The target is a bacterial PadR family transcriptional regulator.

Target sequence: MLEVHMPADALPKLTPEQAEMLVLSVLAEGPSYGYAISKSVAARSGGMFSMGPAKLYPMLARLEKQGLISPSWEVVRAEGAGEGSTGRRRKWYTLSDRGRHRLGQHVAAHRRFTSLIDSFIAPREGLPA

Starting minibinder sequence: QEPDPIEEELLRLIRRGNPRDAMQFLKANASSLEPEEVAWFRAAIRKLMRRQSRSRSRRRDDD

Folding the sequences together gives this model.
Amino acid sequence: MLEVHMPADALPKLTPEQAEMLVLSVLAEGPSYGYAISKSVAARSGGMFSMGPAKLYPMLARLEKQGLISPSWEVVRAEGAGEGSTGRRRKWYTLSDRGRHRLGQHVAAHRRFTSLIDSFIAPREGLPA
Amino acid sequence: QEPDPIEEELLRLIRRGNPRDAMQFLKANASSLEPEEVAWFRAAIRKLMRRQSRSRSRRRDDD
């Protein structure tokens, strides 16, 4: 029996389409901001995927330019900080209607691809779970 | 309405390859950010510093 053990640090990276799908999925749950989006991706993946600011912010800028997410600054979410600080404004993003449609396209494409791959490999004769 | 100036300036400094200035700016504004957010930016800046340190070290060789 040949076992292939992949170290955790050797896990495959997300494609750009996959990364966008995850970010849009986080925003589908509610408005959020850069670090919070990164934190949600890391938490929901059990730490397998994380996005640094150098990767995340160019994506957010692109999504905003494409009209897939909309910015807002009037929302100051810092509960304790709002009392002692005057300039705690933060750029928040909300998923737009176009962004929700794009997310649906990503999900449909992913499910179609997964079904295709599964038709070739799962559950072939004798392959254990 | 304007982007969050802390995030914009940090990103600008990181993009321009100014990690020392970015670290100084992050430190000066750390109280306006959550500690985990500070660590998130710090990790990105430290990565850039390591790249530049290797380049600078290579240039000061033959004395």

All structures and effects on binding described here come from computation, and none has been measured.

The first variant, E37A, removes a glutamate in binder helix 3 that lies against target Tyr35 and forms a salt bridge with target Arg90. Predicted affinity falls sharply, and the starting design remains the parent sequence. The variant cannot be placed reliably on the target, which suggests that the charge pair, the packing or both help to anchor the binder.

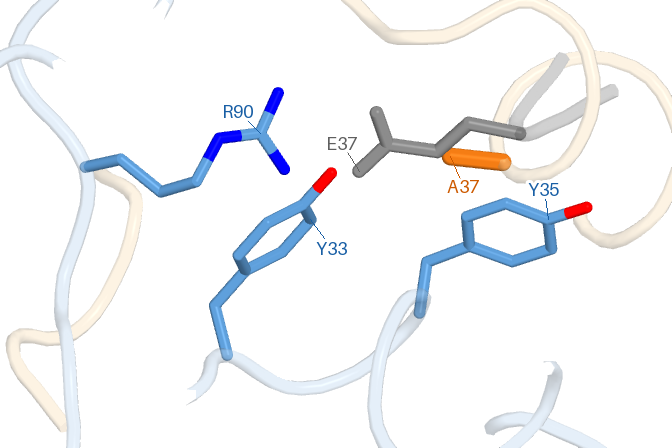
E37A laid onto the parent's pose, with the old side chain in gray, the new one in orange and target Tyr33, Tyr35 and Arg90 in blue. The close-ups each come from a single predicted structure, whose polar contacts are dashed; a bond that most other predictions lack is treated as absent in the text.

In binder helix 1, L11F replaces a leucine that touches target Pro53 and Tyr57. The modelled interface improves, and the replacement is carried forward. Phe11 rests against target Tyr57 and Pro58, whose rings probably suit a broad aromatic face better than a branched side chain. Elsewhere, binder Glu8 gains a salt bridge with target Lys91, while binder Glu7 loses its hydrogen bond to target Tyr57.

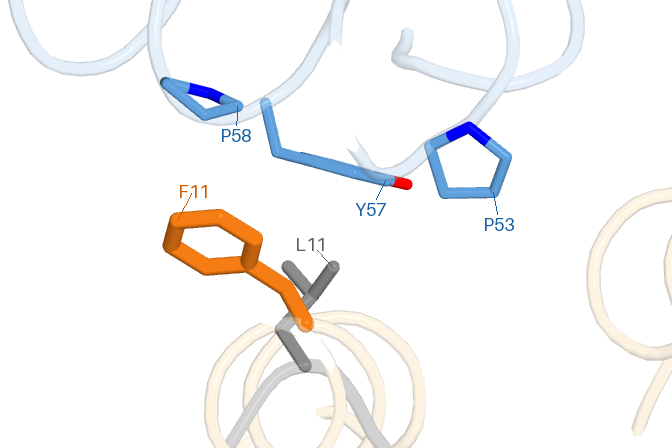
L11F with target Pro53, Tyr57 and Pro58.

L33A shortens a binder loop residue that only grazes target Arg88. Predicted affinity is essentially unchanged, and the leucine stays. Ala33 has no persistent target contact, and although binder Asp4 now forms a salt bridge with target Arg89 and binder Pro5 leans on the same arginine, these additions bring no evident benefit.

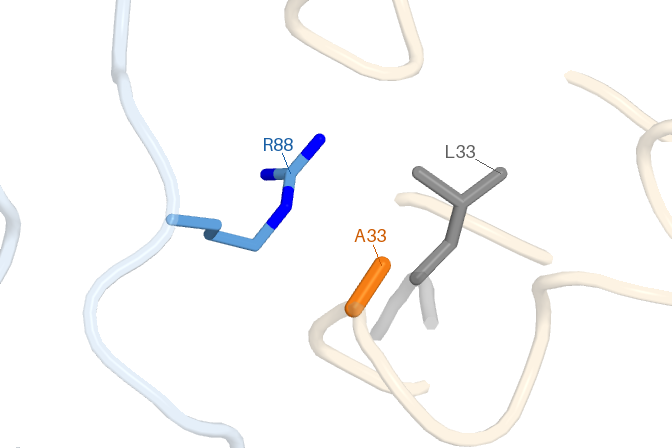
L33A beside target Arg88.

The replacement A44V enlarges an alanine in binder helix 3 that sits against target Pro53. It is expected to hurt binding and is dropped. Val44 touches the same proline and gains no partner, so its extra bulk may crowd a spot that a methyl group already fills.

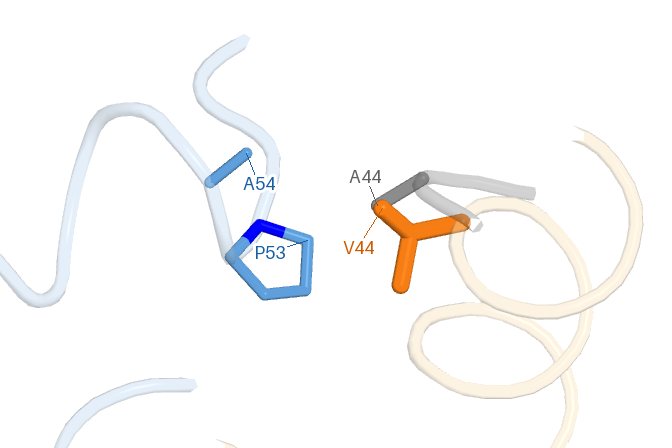
A44V with target Pro53 and Ala54.

I14L moves the branch point of a side chain in binder helix 1 that contacts target Ala54. The modelled interface is about as good as before, and the parent sequence is retained. Leu14 no longer holds that contact, which implies that it contributes little.

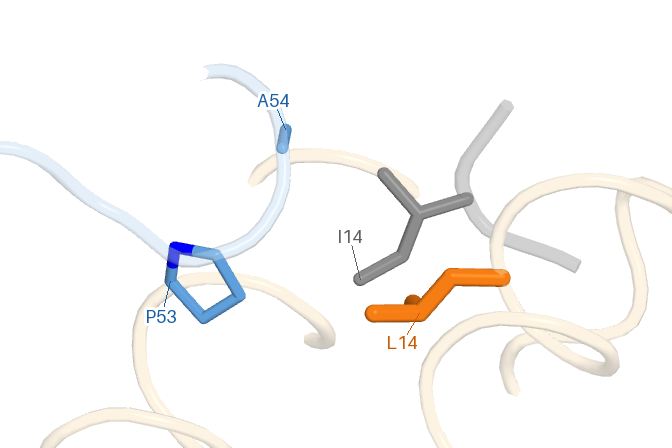
I14L near target Pro53 and Ala54.

In binder helix 3, E36Y replaces a glutamate that lies against target Tyr35, hydrogen-bonds to it and forms a salt bridge with target Lys39. The modelled interface deteriorates greatly, so Glu36 is kept. Tyr36 still touches target Tyr35 and finds a hydrogen bond to target Arg90, but both original polar interactions vanish, and binder Glu37 loses its packing with target Tyr35. A bulky neutral ring appears to be a poor substitute for a carboxylate beside the target lysine.

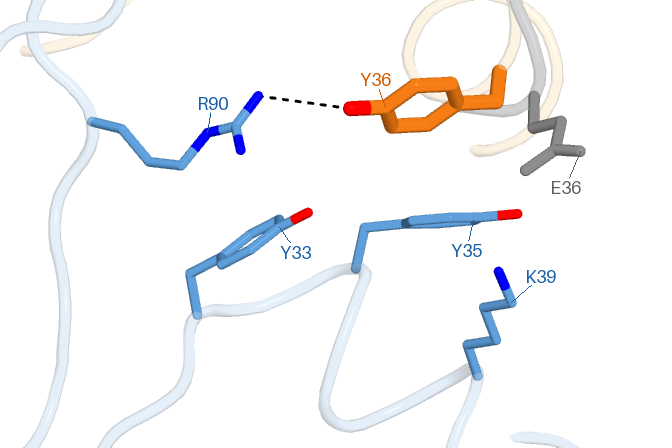
E36Y with target Tyr33, Tyr35, Lys39 and Arg90.

A44Y puts an aromatic ring in place of the binder alanine facing target Pro53. Predicted affinity falls, and the variant is set aside. Tyr44 reaches target Pro53 and Ala54, while target Arg89 gains packing from binder Pro5 and a backbone hydrogen bond with binder Ile6. Added contacts are evidently not enough: as with valine, a larger side chain may hinder the close approach of helix 3.

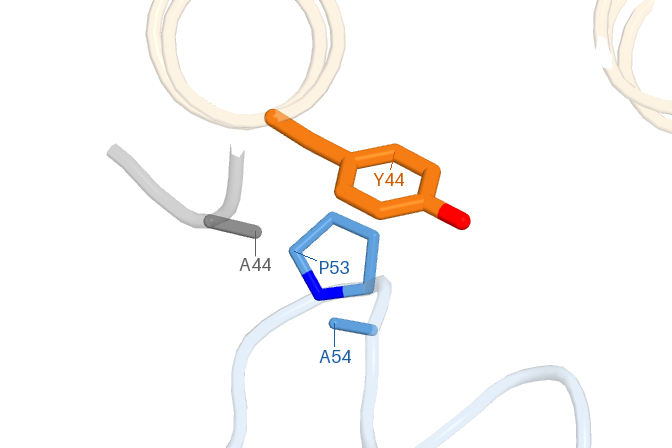
A44Y with target Pro53 and Ala54.

The variant E8W gives up the salt bridge between Glu8, in binder helix 1, and target Lys91. Predicted affinity rises, and the parent sequence becomes E8W/L11F. Trp8 lies against target Tyr57, Ala61 and Lys91, and binder Glu7 gains a hydrogen bond to the backbone of that lysine. Covering this largely nonpolar patch with an indole is probably worth more than a charge pair that competes with water.

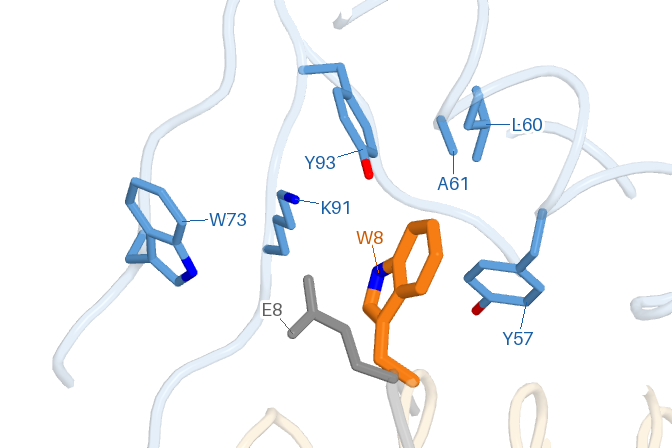
E8W with target Tyr57, Leu60, Ala61, Trp73, Lys91 and Tyr93.

D4Q removes a charge from the binder's N-terminal loop, where Asp4 hydrogen-bonds through its backbone to target Arg88. No appreciable effect on binding is predicted, and the replacement is not adopted. Gln4 has no lasting contact, and binder Ile6 also comes away from target Arg88, so both interactions seem dispensable.

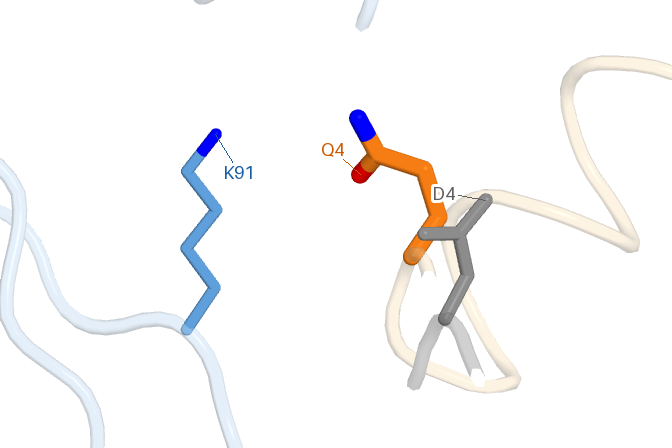
D4Q with target Lys91.

W40F reduces the ring system of a residue in binder helix 3. Trp40 contacts target Gly34, Tyr35, Ser38, Gly52, Pro53, Leu56 and Tyr57, and hydrogen-bonds to target Ser38 and the backbone of target Met51. The modelled interface deteriorates, and the tryptophan stays. Phe40 reaches only target Tyr35, Ser38, Gly52 and Pro53 and makes neither hydrogen bond. The pocket likely needs both the size of the indole and its NH group, although this replacement does not separate the two.

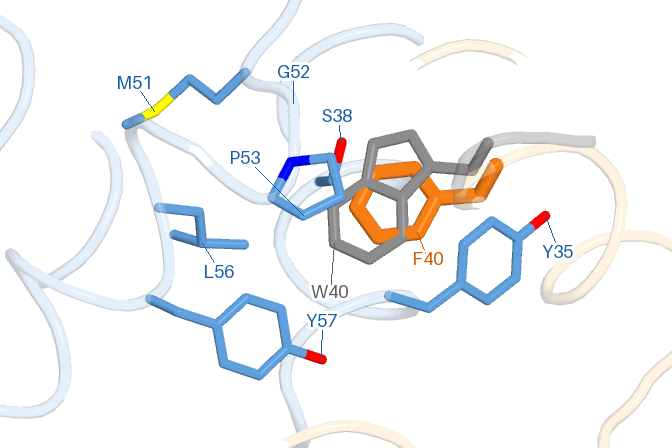
W40F among target Tyr35, Ser38, Met51, Gly52, Pro53, Leu56 and Tyr57.

Near the binder's N terminus, E2P replaces a loop glutamate that lies along target Arg89 and forms a salt bridge with it. Predicted affinity holds level, leaving the parent sequence as it is. Pro2 keeps the packing without the charge, which suggests that this salt bridge adds little.

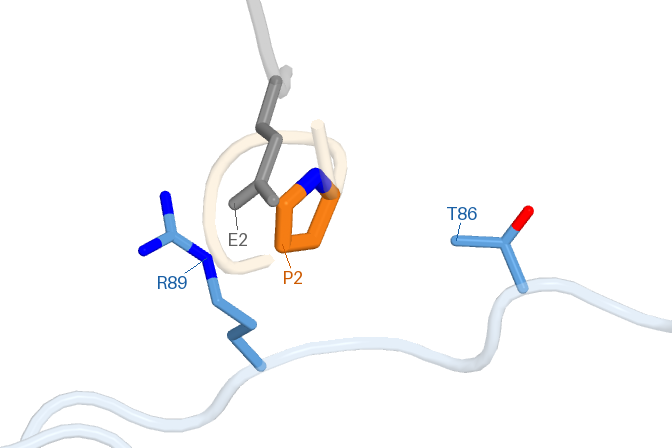
E2P with target Thr86 and Arg89.

E2K reverses the charge of the same binder glutamate, the partner of target Arg89. This is expected neither to help nor to hurt, and it is not carried forward. Lys2 touches target Trp73 and Arg89, while binder Ser32 gains packing and a hydrogen bond with target Arg88. Tolerance of acidic, neutral and basic residues points to a peripheral, adaptable position.

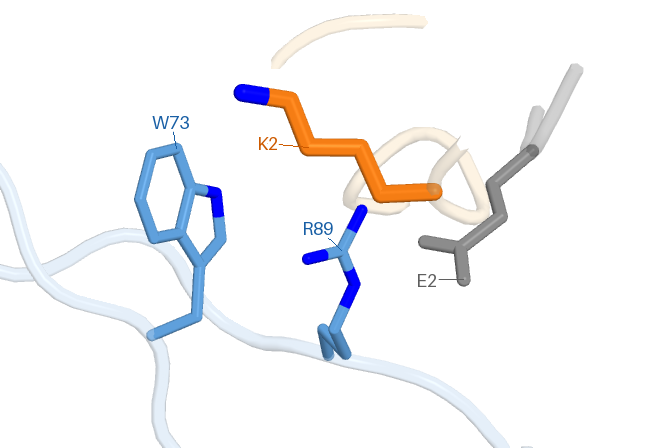
E2K with target Trp73 and Arg89.

In binder helix 1, E7I replaces a glutamate that touches target Tyr57, forms a salt bridge with target Arg90 and hydrogen-bonds to the backbone of target Lys91. Predicted affinity falls steeply, and the variant is discarded. Ile7 retains only the tyrosine contact, and the binder shifts. Its Trp8 leaves target Tyr57 and Lys91, and its Ile6 leaves target Arg88, which now forms salt bridges with binder Asp4 and Glu37. The carboxylate probably holds helix 1 in register for its neighbours to pack.

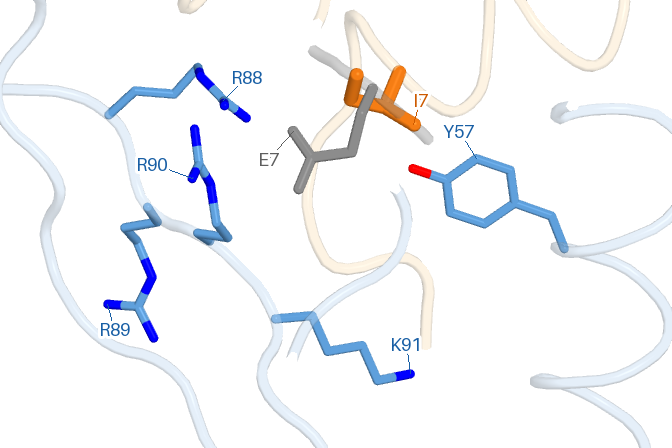
E7I with target Tyr57, Arg88, Arg89, Arg90 and Lys91.

E7D shortens that same binder glutamate, in contact with target Tyr57, Arg90 and Lys91, by one methylene. The modelled interface improves, making E7D/E8W/L11F the parent sequence. Asp7 keeps the salt bridge with target Arg90 and the packing with target Tyr57, and now hydrogen-bonds to this tyrosine instead of the target Lys91 backbone. Together with E7I, this suggests that the charge matters and that a shorter, less flexible side chain positions it better.

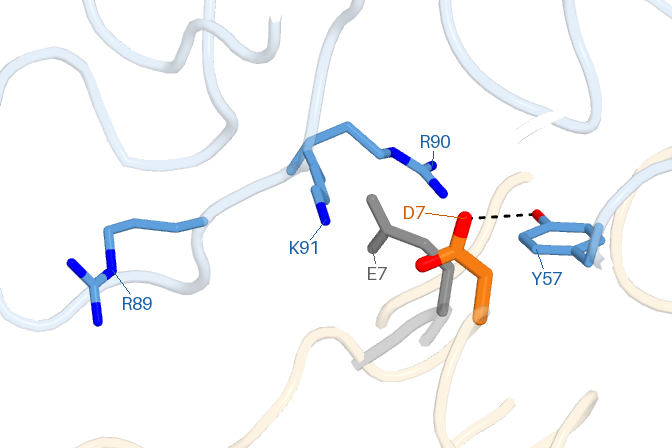
E7D with target Tyr57, Arg89, Arg90 and Lys91.

A43R introduces a long basic side chain into binder helix 3, where Ala43 makes no consistent target contact. The replacement is expected to hurt binding severely and is rejected. The binder adopts a different pose, in which Arg43 also lacks a stable partner. The contacts do not explain this result.

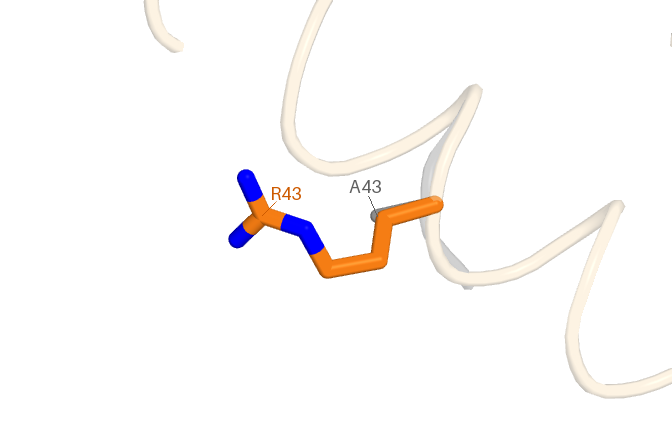
A43R with the parent binder laid onto the variant's pose and no target residue close enough to be drawn.

Farther along binder helix 3, R54W replaces an arginine with no regular partner on the target. Predicted affinity scarcely moves, and the arginine is retained. Trp54 does not engage the target either, presumably because it lies outside the binding surface.

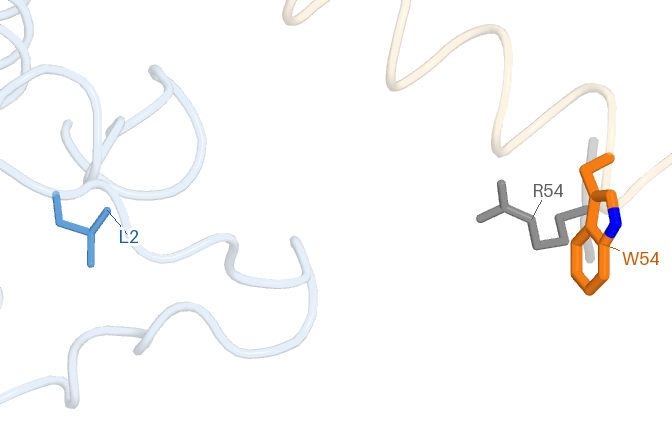
R54W with target Leu2.

E37K reverses the charge of the binder helix 3 glutamate that meets target Tyr35 and pairs with target Arg90. The modelled interface deteriorates drastically, and Glu37 stays. As with alanine, no reliable pose emerges. Loss of the glutamate is the likely common cause, and lysine may also be repelled by the target arginine.

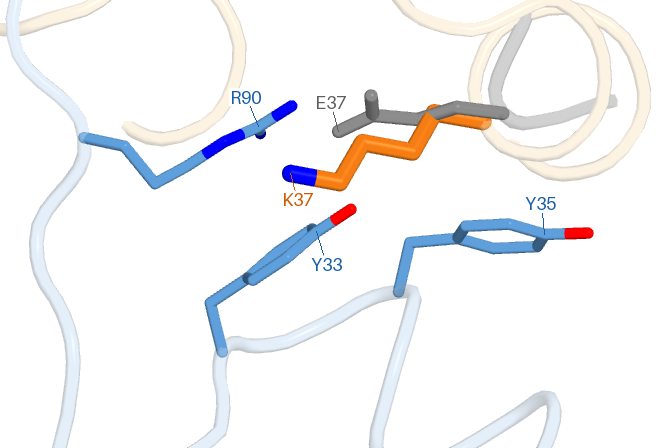
E37K laid onto the parent's pose, with target Tyr33, Tyr35 and Arg90.

The best design overall is E7D/E8W/L11F, with a confidently modelled interface and a predicted affinity far above that of the start.

Final sequence: QEPDPIDWELFRLIRRGNPRDAMQFLKANASSLEPEEVAWFRAAIRKLMRRQSRSRSRRRDDD

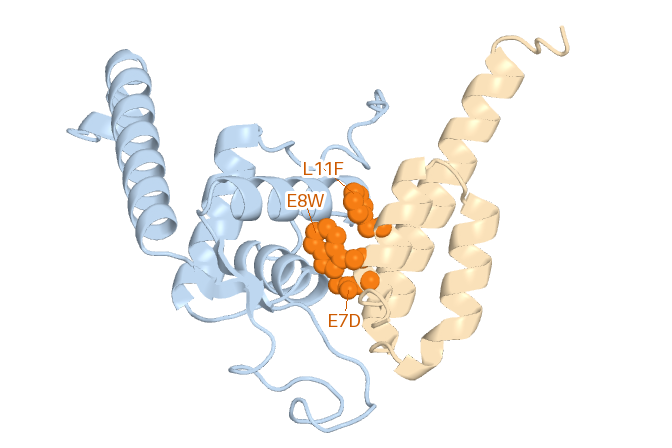
The final complex, with the target in pale blue, the binder in pale orange and the side chains changed by E7D/E8W/L11F as orange spheres.

The predictions favor a binder that covers the target surface around Pro53 and Tyr57 with aromatic side chains and meets nearby basic residues with carboxylates. In binder helix 1, tryptophan at position 8 spans target Tyr57, Leu60, Ala61, Lys91 and Tyr93 in the final model, and phenylalanine at 11 covers target Ala54, Tyr57 and Pro58. In helix 3, position 40 prefers tryptophan, which both fills its pocket and forms hydrogen bonds; binder Phe41, never varied, adds packing with target Pro53 and Tyr57. Acidic residues are favored at binder positions 7 and 37, facing target Arg90, and at 36, facing target Tyr35 and Lys39, with aspartate preferred to glutamate at 7.

The models disfavor removing these acids, shrinking binder Trp40, enlarging binder Ala44 or placing arginine at binder position 43. The replacements tried at binder positions 2, 4, 14, 33 and 54 make little predicted difference.